# Nanobody design against a Raineyella HTH luxR-type domain-containing protein

The target is an HTH luxR-type domain-containing protein from Raineyella sp.

Target sequence: MAVAGLSPRENDVYRRLLEGHSNKAIAEELVVSPRTVEGHVQRILAKLGLGSRAEVPAWHRDHVAVRPDAG

Starting nanobody, numbered sequentially along the chain: QVQLVESGGGSVQAGGSLRLSCAASGNTSSIYNMGWFRQAPGKEREGVAALNRDSGRTYYADSVKGRFTVSLDNAKNTVYLQMNSLKPEDTALYYCAAIRLSYSGGYREVIIKMYWGQGTQVTVSA

Predicted structure:
Amino acid sequence: MAVAGLSPRENDVYRRLLEGHSNKAIAEELVVSPRTVEGHVQRILAKLGLGSRAEVPAWHRDHVAVRPDAG
Amino acid sequence: QVQLVESGGGSVQAGGSLRLSCAASGNTSSIYNMGWFRQAPGKEREGVAALNRDSGRTYYADSVKGRFTVSLDNAKNTVYLQMNSLKPEDTALYYCAAIRLSYSGGYREVIIKMYWGQGTQVTVSA
């Protein structure tokens, strides 16, 4: 699964947001600081037009898991 | 495909206000989301505020909540950023962005196509 238009690191974070991982868990998995993860989360939210990280899984189901012509 | 033109940047004293505008032209009916990013020297570009055209949902970075307001004039395909209570740390090159979504390989992958303006400088003096 990939979202082109997100940076490679943003995609790494995005995939973990789909699974409900915390910034701390994501930071451990990616070997970066939680502050770095939060920066990526904010860029993702801005790009997707979402108000919070909790909205990311629903966004994914609405735009990625559903074929465009299936509506 | 989509062209974006920013305006409204400038220099202000701390506590002041500025209003940025970004007019979109070209294939604008496919734009999913419009918003503002900024980049200060030596830093990565960061999201500031964004607005989803369909839902009206907004995003704000924590550092600007309560001070900045994003809005959209759909008839003019123009997104605005009202910046109030400006601080020196808001100094940056502000970019308008438009986001279009498309799909690759059926429903399993999405492509975010980003369109960027040239940027407009905002400088806030102490």
């Amino acid at each position: 699964m990939a979202v082109a238009g997100l940076s490679p690191r943003e995609n790494d974070v995005y995939r973990r947001l789909l699974e409900g991982h915390s910034n701390k868990a994501i930071a451990e998995e990616l070997v970066v600081s939680p502050r770095t993860v939060e920066g990526h989360v904010q860029r993702i939210l801005a790009k997707l037009g979402l108000g919070s990280r909790a909205e990311v899984p629903a966004w994914h189901r609405d735009h990625v898991a559903v074929r465009p012509d299936a509506g | 495909q989509v062209q974006l033109v920013e305006s409204g940047g400038g220099s202000v004293q701390a506590g002041g206000s500025l209003r940025l505008s970004c007019a979109a032209s070209g294939n604008t009916s496919s734009i999913y989301n419009m918003g503002w990013f900024r980049q200060a020297p030596g830093k990565e570009r960061e999201g500031v505020a964004a607005l989803n055209r369909d839902s009206g949902r907004t995003y704000y970075a924590d550092s600007v909540k309560g001070r900045f307001t994003v809005s959209l004039d759909n008839a003019k395909n123009t997104v605005y950023l009202q910046m109030n209570s400006l601080k020196p740390e808001d100094t940056a090159l502000y970019y308008c962005a438009a986001i279009r979504l498309s799909y690759s390989g059926g429903y399993r992958e999405v492509i975010i196509k980003m369109y960027w303006g040239q940027g407009t400088q905002v400088t806030v003096s102490a």

All structures and effects described here are computed predictions that no experiment has verified.

1. The starting nanobody is the first reference, and Y32E replaces a tyrosine in its CDR1. The reference has no dependable placement on the target, so Y32 has no assignable contacts. The mutant is predicted to bind worse. Its placement is also uncertain, leaving the cost of exchanging a ring for a negative charge unexplained.

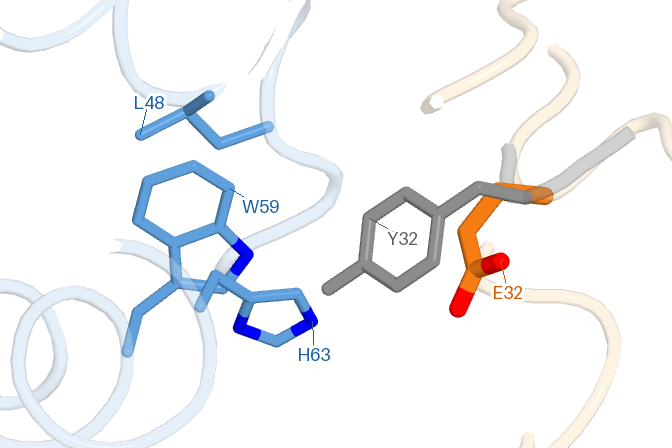
Y32E near target L48, W59 and H63, with the old side chain in gray, the new one in orange and target residues in blue. The close-ups each come from a single predicted structure, whose polar contacts are dashed; the text follows the consensus of the predictions, so the two can differ.

2. Y59A cuts a CDR2 tyrosine, whose partners are likewise unknown, down to a methyl group. This replacement is predicted to diminish binding. The complex remains unresolved, so no particular lost contact can be blamed.

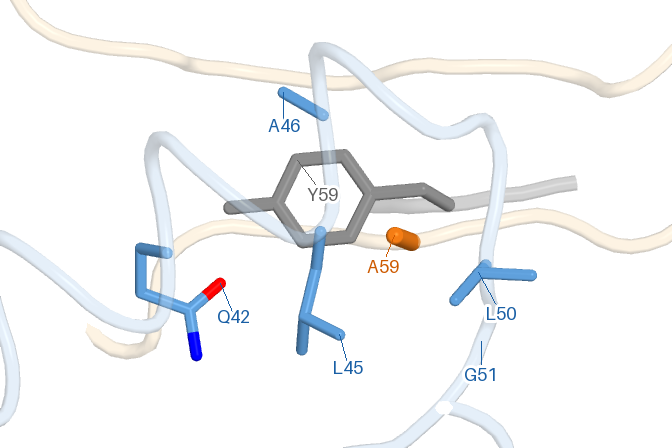
Y59A with target Q42, L45, A46, L50 and G51.

3. I99T changes a CDR3 isoleucine, also without assignable contacts, to threonine. The mutant outperforms the start in silico and becomes the reference. The nanobody now has a credible placement, with T99 hydrogen-bonded to the backbone of target K47. Threonine keeps isoleucine's branched shape but adds a hydroxyl, which probably helps anchor the loop against this helix.

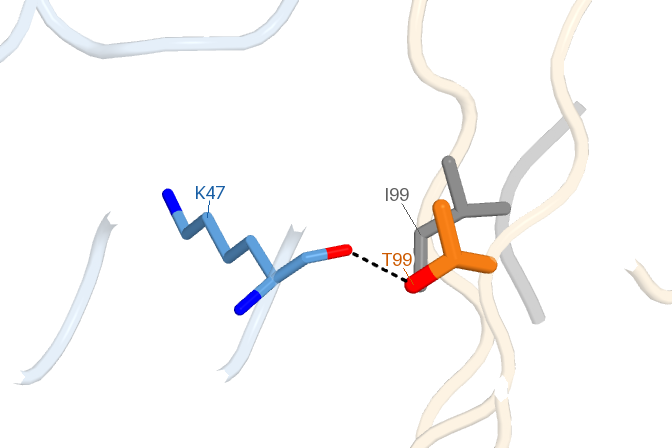
I99T beside target K47.

4. Y32V puts valine in place of the CDR1 tyrosine, which in the new reference hydrogen-bonds to target W59. Predicted binding is worse, and the nanobody's position becomes uncertain again. Valine is short and has no polar group, so it presumably cannot stand in for that bond.

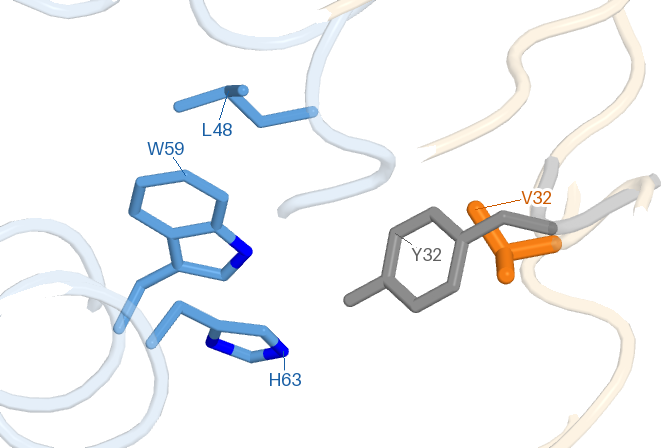
Y32V with target L48, W59 and H63.

5. V110P alters a CDR3 valine that rests against target V3, W59 and V64 and shares a backbone hydrogen bond with target A4. The replacement is predicted to boost binding greatly and joins I99T in the reference. P110 keeps these contacts and adds target H63, which also gains packing from binder Y32 and a hydrogen bond from binder Y103. Proline's nonpolar ring likely suits this hydrophobic patch while stiffening the loop, and its carbonyl can still accept a backbone hydrogen bond.

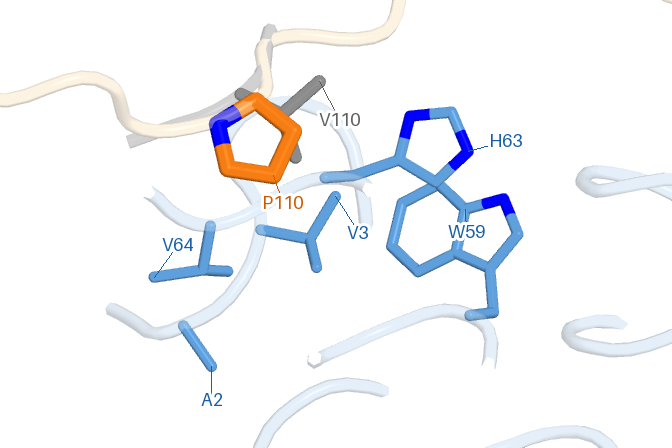
V110P among target A2, V3, W59, H63 and V64.

6. Y107R replaces a CDR3 tyrosine that only grazes target P68. This mutant is predicted to bind far worse. R107 finds no lasting partner, binder Y32 and Y103 lose their recently gained interactions with target H63, and binder N52 loses a hydrogen bond to the target L48 backbone. The slight contact at P68 hardly explains so much, and the effect may be indirect, through the loop's position.

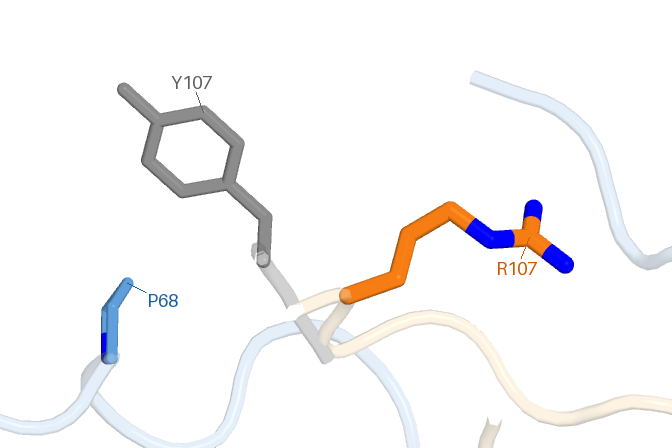
Y107R near target P68.

7. N33Y, T58N and Y107L come together. In CDR1, N33 hydrogen-bonds to the backbone of target A46 and K47 and lies against L48. T58 in CDR2 brushes target L50 and G51, as Y107 in CDR3 does P68. The combination underperforms badly in silico, and no reliable arrangement emerges. A bulky ring in place of N33's small amide is a plausible cause, but the three effects cannot be separated.

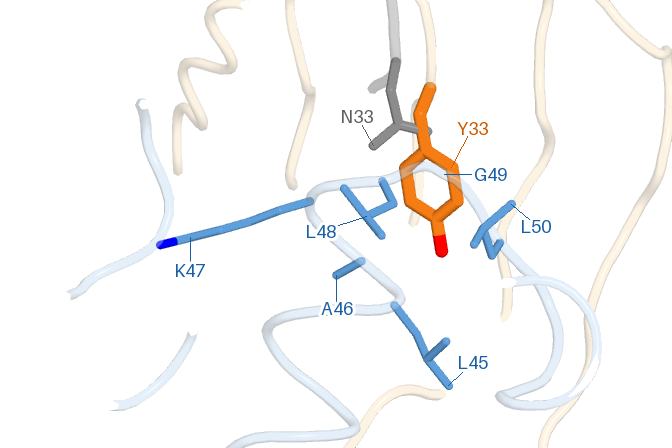
N33Y beside target L45, A46, K47, L48, G49 and L50.

8. R57N shortens and neutralizes a CDR2 arginine that forms a salt bridge with target E55. The change is predicted to diminish binding. N57 makes only glancing contact with target G49 and E55, while the Y32 packing and Y103 bond at target H63 disappear, along with the N52 bond to target L48. Engaging this glutamate probably takes arginine's reach and positive charge.

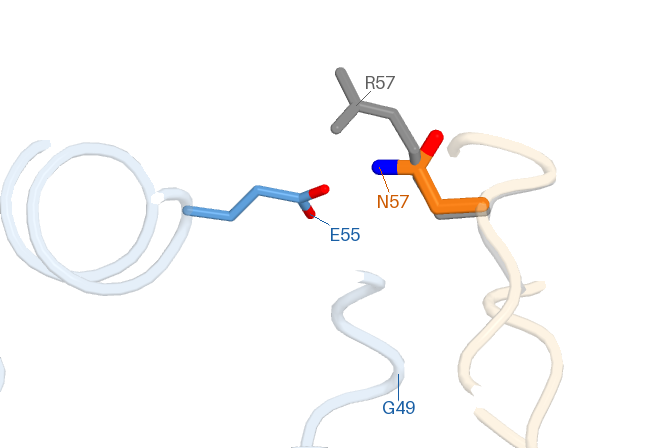
R57N with target G49 and E55.

9. Y103K exchanges a CDR3 tyrosine that both touches and hydrogen-bonds to target H63. The lysine version is predicted to bind worse. K103 merely skims target D62 and H63, and binder L101 takes over from Y32 in contacting the histidine. A flat ring with a hydroxyl seems a better match for H63 than a flexible charged chain, even with an aspartate nearby.

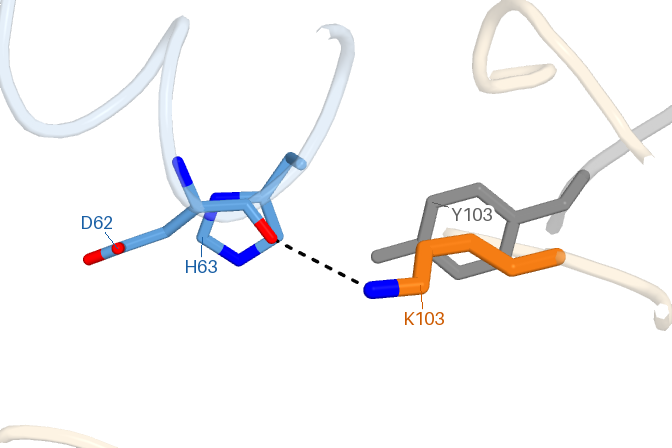
Y103K near target D62 and H63.

10. N33Y, R57W and Y59R act on three contact residues. N33 bonds to the target A46 and K47 backbone, R57 pairs with target E55, and binder Y59 covers target Q42, L45 and A46. Predicted binding falls sharply, and the complex loses its defined orientation. The mutant removes an amide, a salt bridge and an aromatic surface at once, so any of them could be responsible.

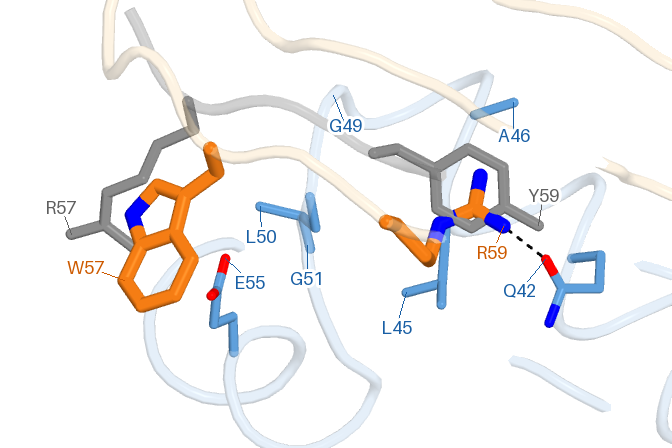
Y59R and R57W with target Q42, L45, A46, G49, L50, G51 and E55.

11. T99W, R108T and P110Q all lie in CDR3. T99 bonds to the target K47 backbone, R108 lies against target A65 and pairs with its backbone, and P110 occupies the patch of target V3, W59, H63 and V64. In silico the mutant greatly underperforms the reference and has no trustworthy placement. Losing both residues introduced by the earlier gains is a likely reason, although no replacement is isolated here.

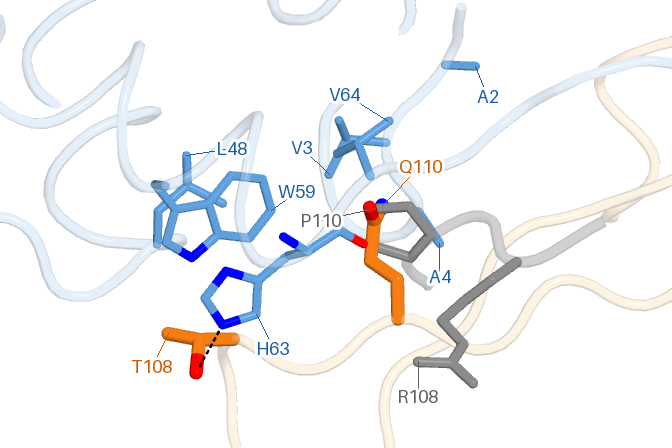
P110Q and R108T with target A2, V3, A4, L48, W59, H63 and V64.

12. I111G removes a CDR3 side chain that rests on target A4. It is predicted to diminish binding severely. G111 only brushes target V3 and A4. Binder L101 picks up target H63, but the Y32 packing and Y103 bond there are lost, as is the N52 bond to target L48. Beyond the missing side chain, glycine's flexibility may loosen the backbone next to P110.

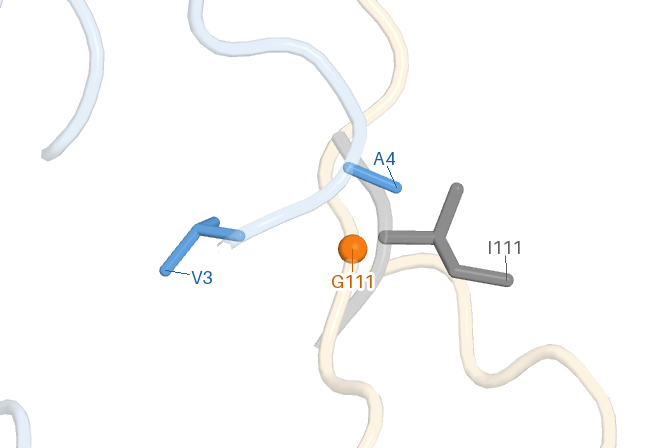
I111G beside target V3 and A4.

13. N52P changes a CDR2 asparagine that hydrogen-bonds to the target L48 backbone and touches target G49. The mutant is predicted to bind much worse. P52 still meets G49 but cannot donate a hydrogen bond. Binder Y32 shifts from target H63 to L48, bonding to its backbone, and Y103 loses its bond to H63, which L101 now touches. This rearrangement apparently fails to compensate for the amide, and proline may also strain CDR2.

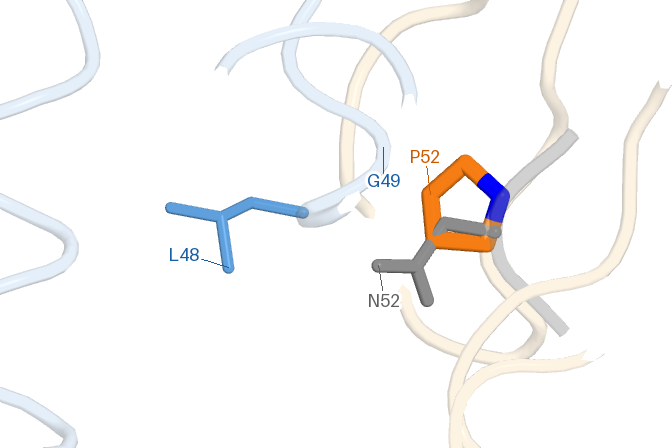
N52P with target L48 and G49.

14. Y32L substitutes leucine for the CDR1 tyrosine that hydrogen-bonds to target W59 and leans on target H63. A large loss of binding is predicted, with no well-defined complex. Leucine is larger than the valine tried earlier, but hydrophobic bulk seems insufficient without tyrosine's ring and hydroxyl.

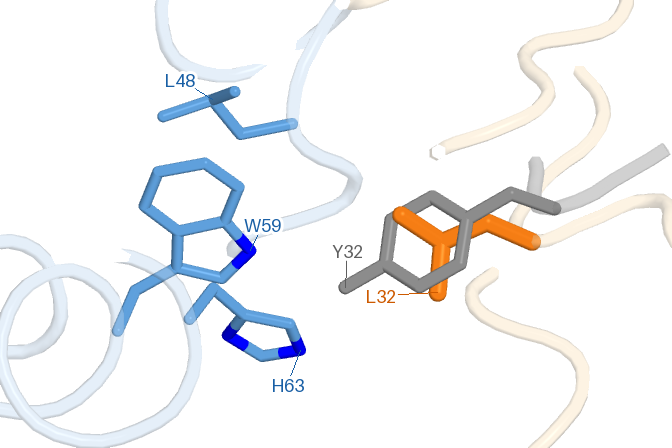
Y32L with target L48, W59 and H63.

15. Y59T shrinks the CDR2 tyrosine lying across target Q42, L45 and A46. This mutant underperforms by a wide margin in silico. T59 touches target L45 and L50 and bonds to the L50 backbone, and binder Y107 gains a bond to target R67. However, binder N33 and N52 lose their bonds to the target K47 and L48 backbone. Together with Y59A, this suggests that a broad side chain seats CDR2 on the helix in a way that new hydrogen bonds do not replace.

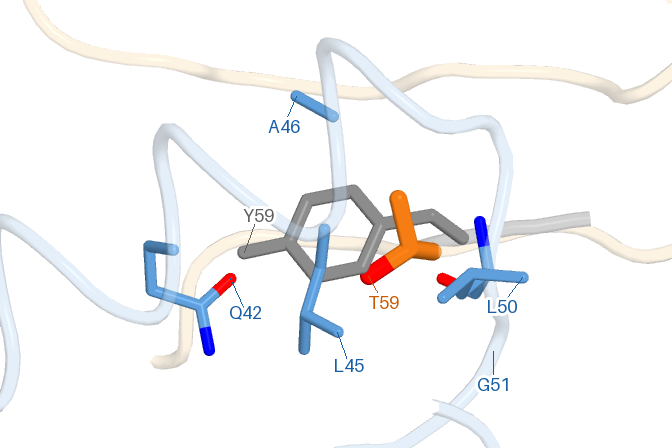
Y59T with target Q42, L45, A46, L50 and G51.

16. Y32K, L101I and R108L combine one CDR1 and two CDR3 replacements. Y32 engages target W59 and H63, L101 lightly touches H63, and R108 contacts target A65, including a backbone hydrogen bond. The trio is predicted to bind far worse and cannot be placed with confidence. Earlier results at position 32 make Y32K a suspect, though the other two may contribute.

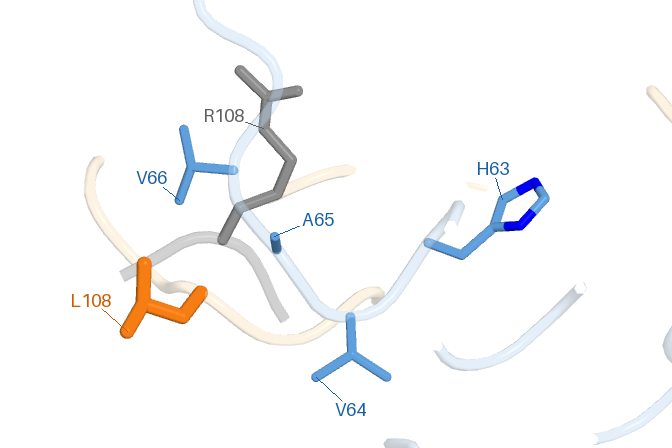
R108L near target H63, V64, A65 and V66.

17. Y32H offers a smaller aromatic ring in place of the tyrosine contacting target W59 and H63. The replacement is predicted to diminish binding greatly, and the nanobody's orientation is left undetermined. Histidine can both stack and hydrogen-bond, so the result suggests that tyrosine's length and hydroxyl position matter too.

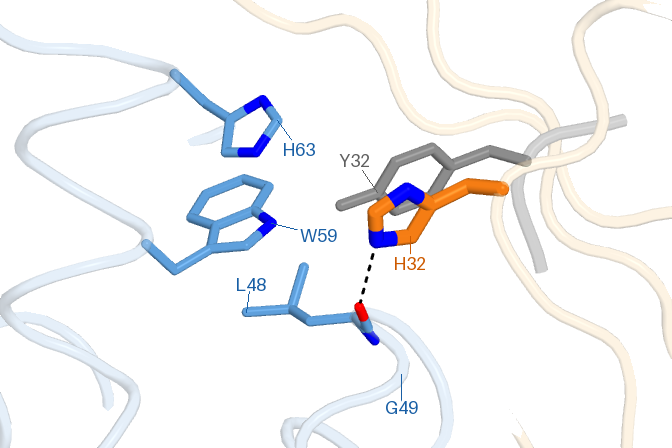
Y32H with target L48, G49, W59 and H63.

18. Y107R, E109Q and I111S change CDR3 around P110. Y107 grazes target P68, E109 has no consistent partner, and I111 rests on target A4. The mutant outperforms the reference in silico, and all three replacements are kept. Q109 hydrogen-bonds to the backbone of target M1, S111 just brushes A4, and R107 again has no stable contact. Unlike glutamate, glutamine can donate a side-chain hydrogen bond, which may help, but no replacement can be credited individually. Y107R was strongly unfavorable alone, so its effect appears to be offset or altered by its neighbors.

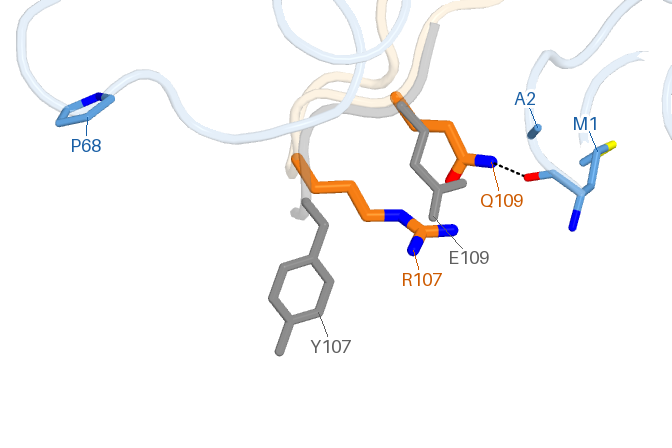
Y107R and E109Q with target M1, A2 and P68.

This last mutant is the best design overall, carrying I99T, Y107R, E109Q, V110P and I111S. It is predicted to bind far better than the start, with moderate confidence in the modelled interface.

Final nanobody: QVQLVESGGGSVQAGGSLRLSCAASGNTSSIYNMGWFRQAPGKEREGVAALNRDSGRTYYADSVKGRFTVSLDNAKNTVYLQMNSLKPEDTALYYCAATRLSYSGGRRQPSIKMYWGQGTQVTVSA

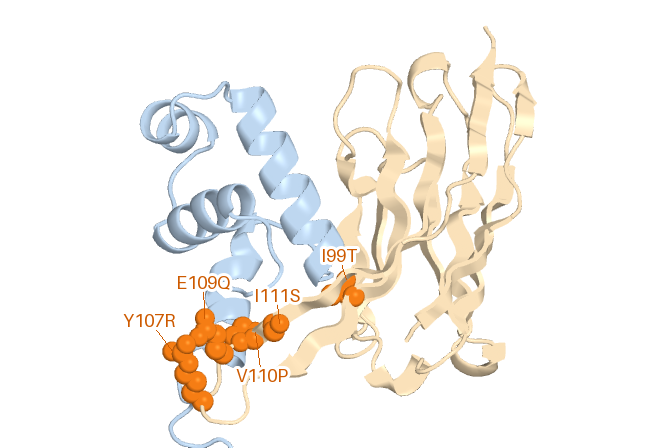
The final complex, with the target in pale blue, the binder in pale orange and side chains that differ from the start as orange spheres.

Around the end of the target helix at A46 to L48, the predictions favor compact polar side chains that bond to the backbone: binder T99, N52 and N33, the last changed only in combinations. Nearby, they favor a broad tyrosine at binder position 59 over the helix surface and an arginine at 57 to pair with target E55. Binder F37, E44, R45, A50 and M114 add modelled contacts along the same helix, including a salt bridge from E44 to target R43, but were never varied.

At target V3, W59, H63 and V64, the predictions favor a rigid, nonpolar proline at binder position 110, supported by tyrosines at 32 and 103. The backbones of P110 and the untested I112 pair with target A4, and Q109 reaches target M1. Positions 107 and 111 accept arginine and serine, at least together with Q109.

The predictions argue against replacing Y32, shrinking Y59, removing the charge at 57, or placing lysine at 103, proline at 52 or glycine at 111. They also favor preserving the established contacts, since a new hydrogen bond can accompany weaker predicted binding when those contacts are disturbed.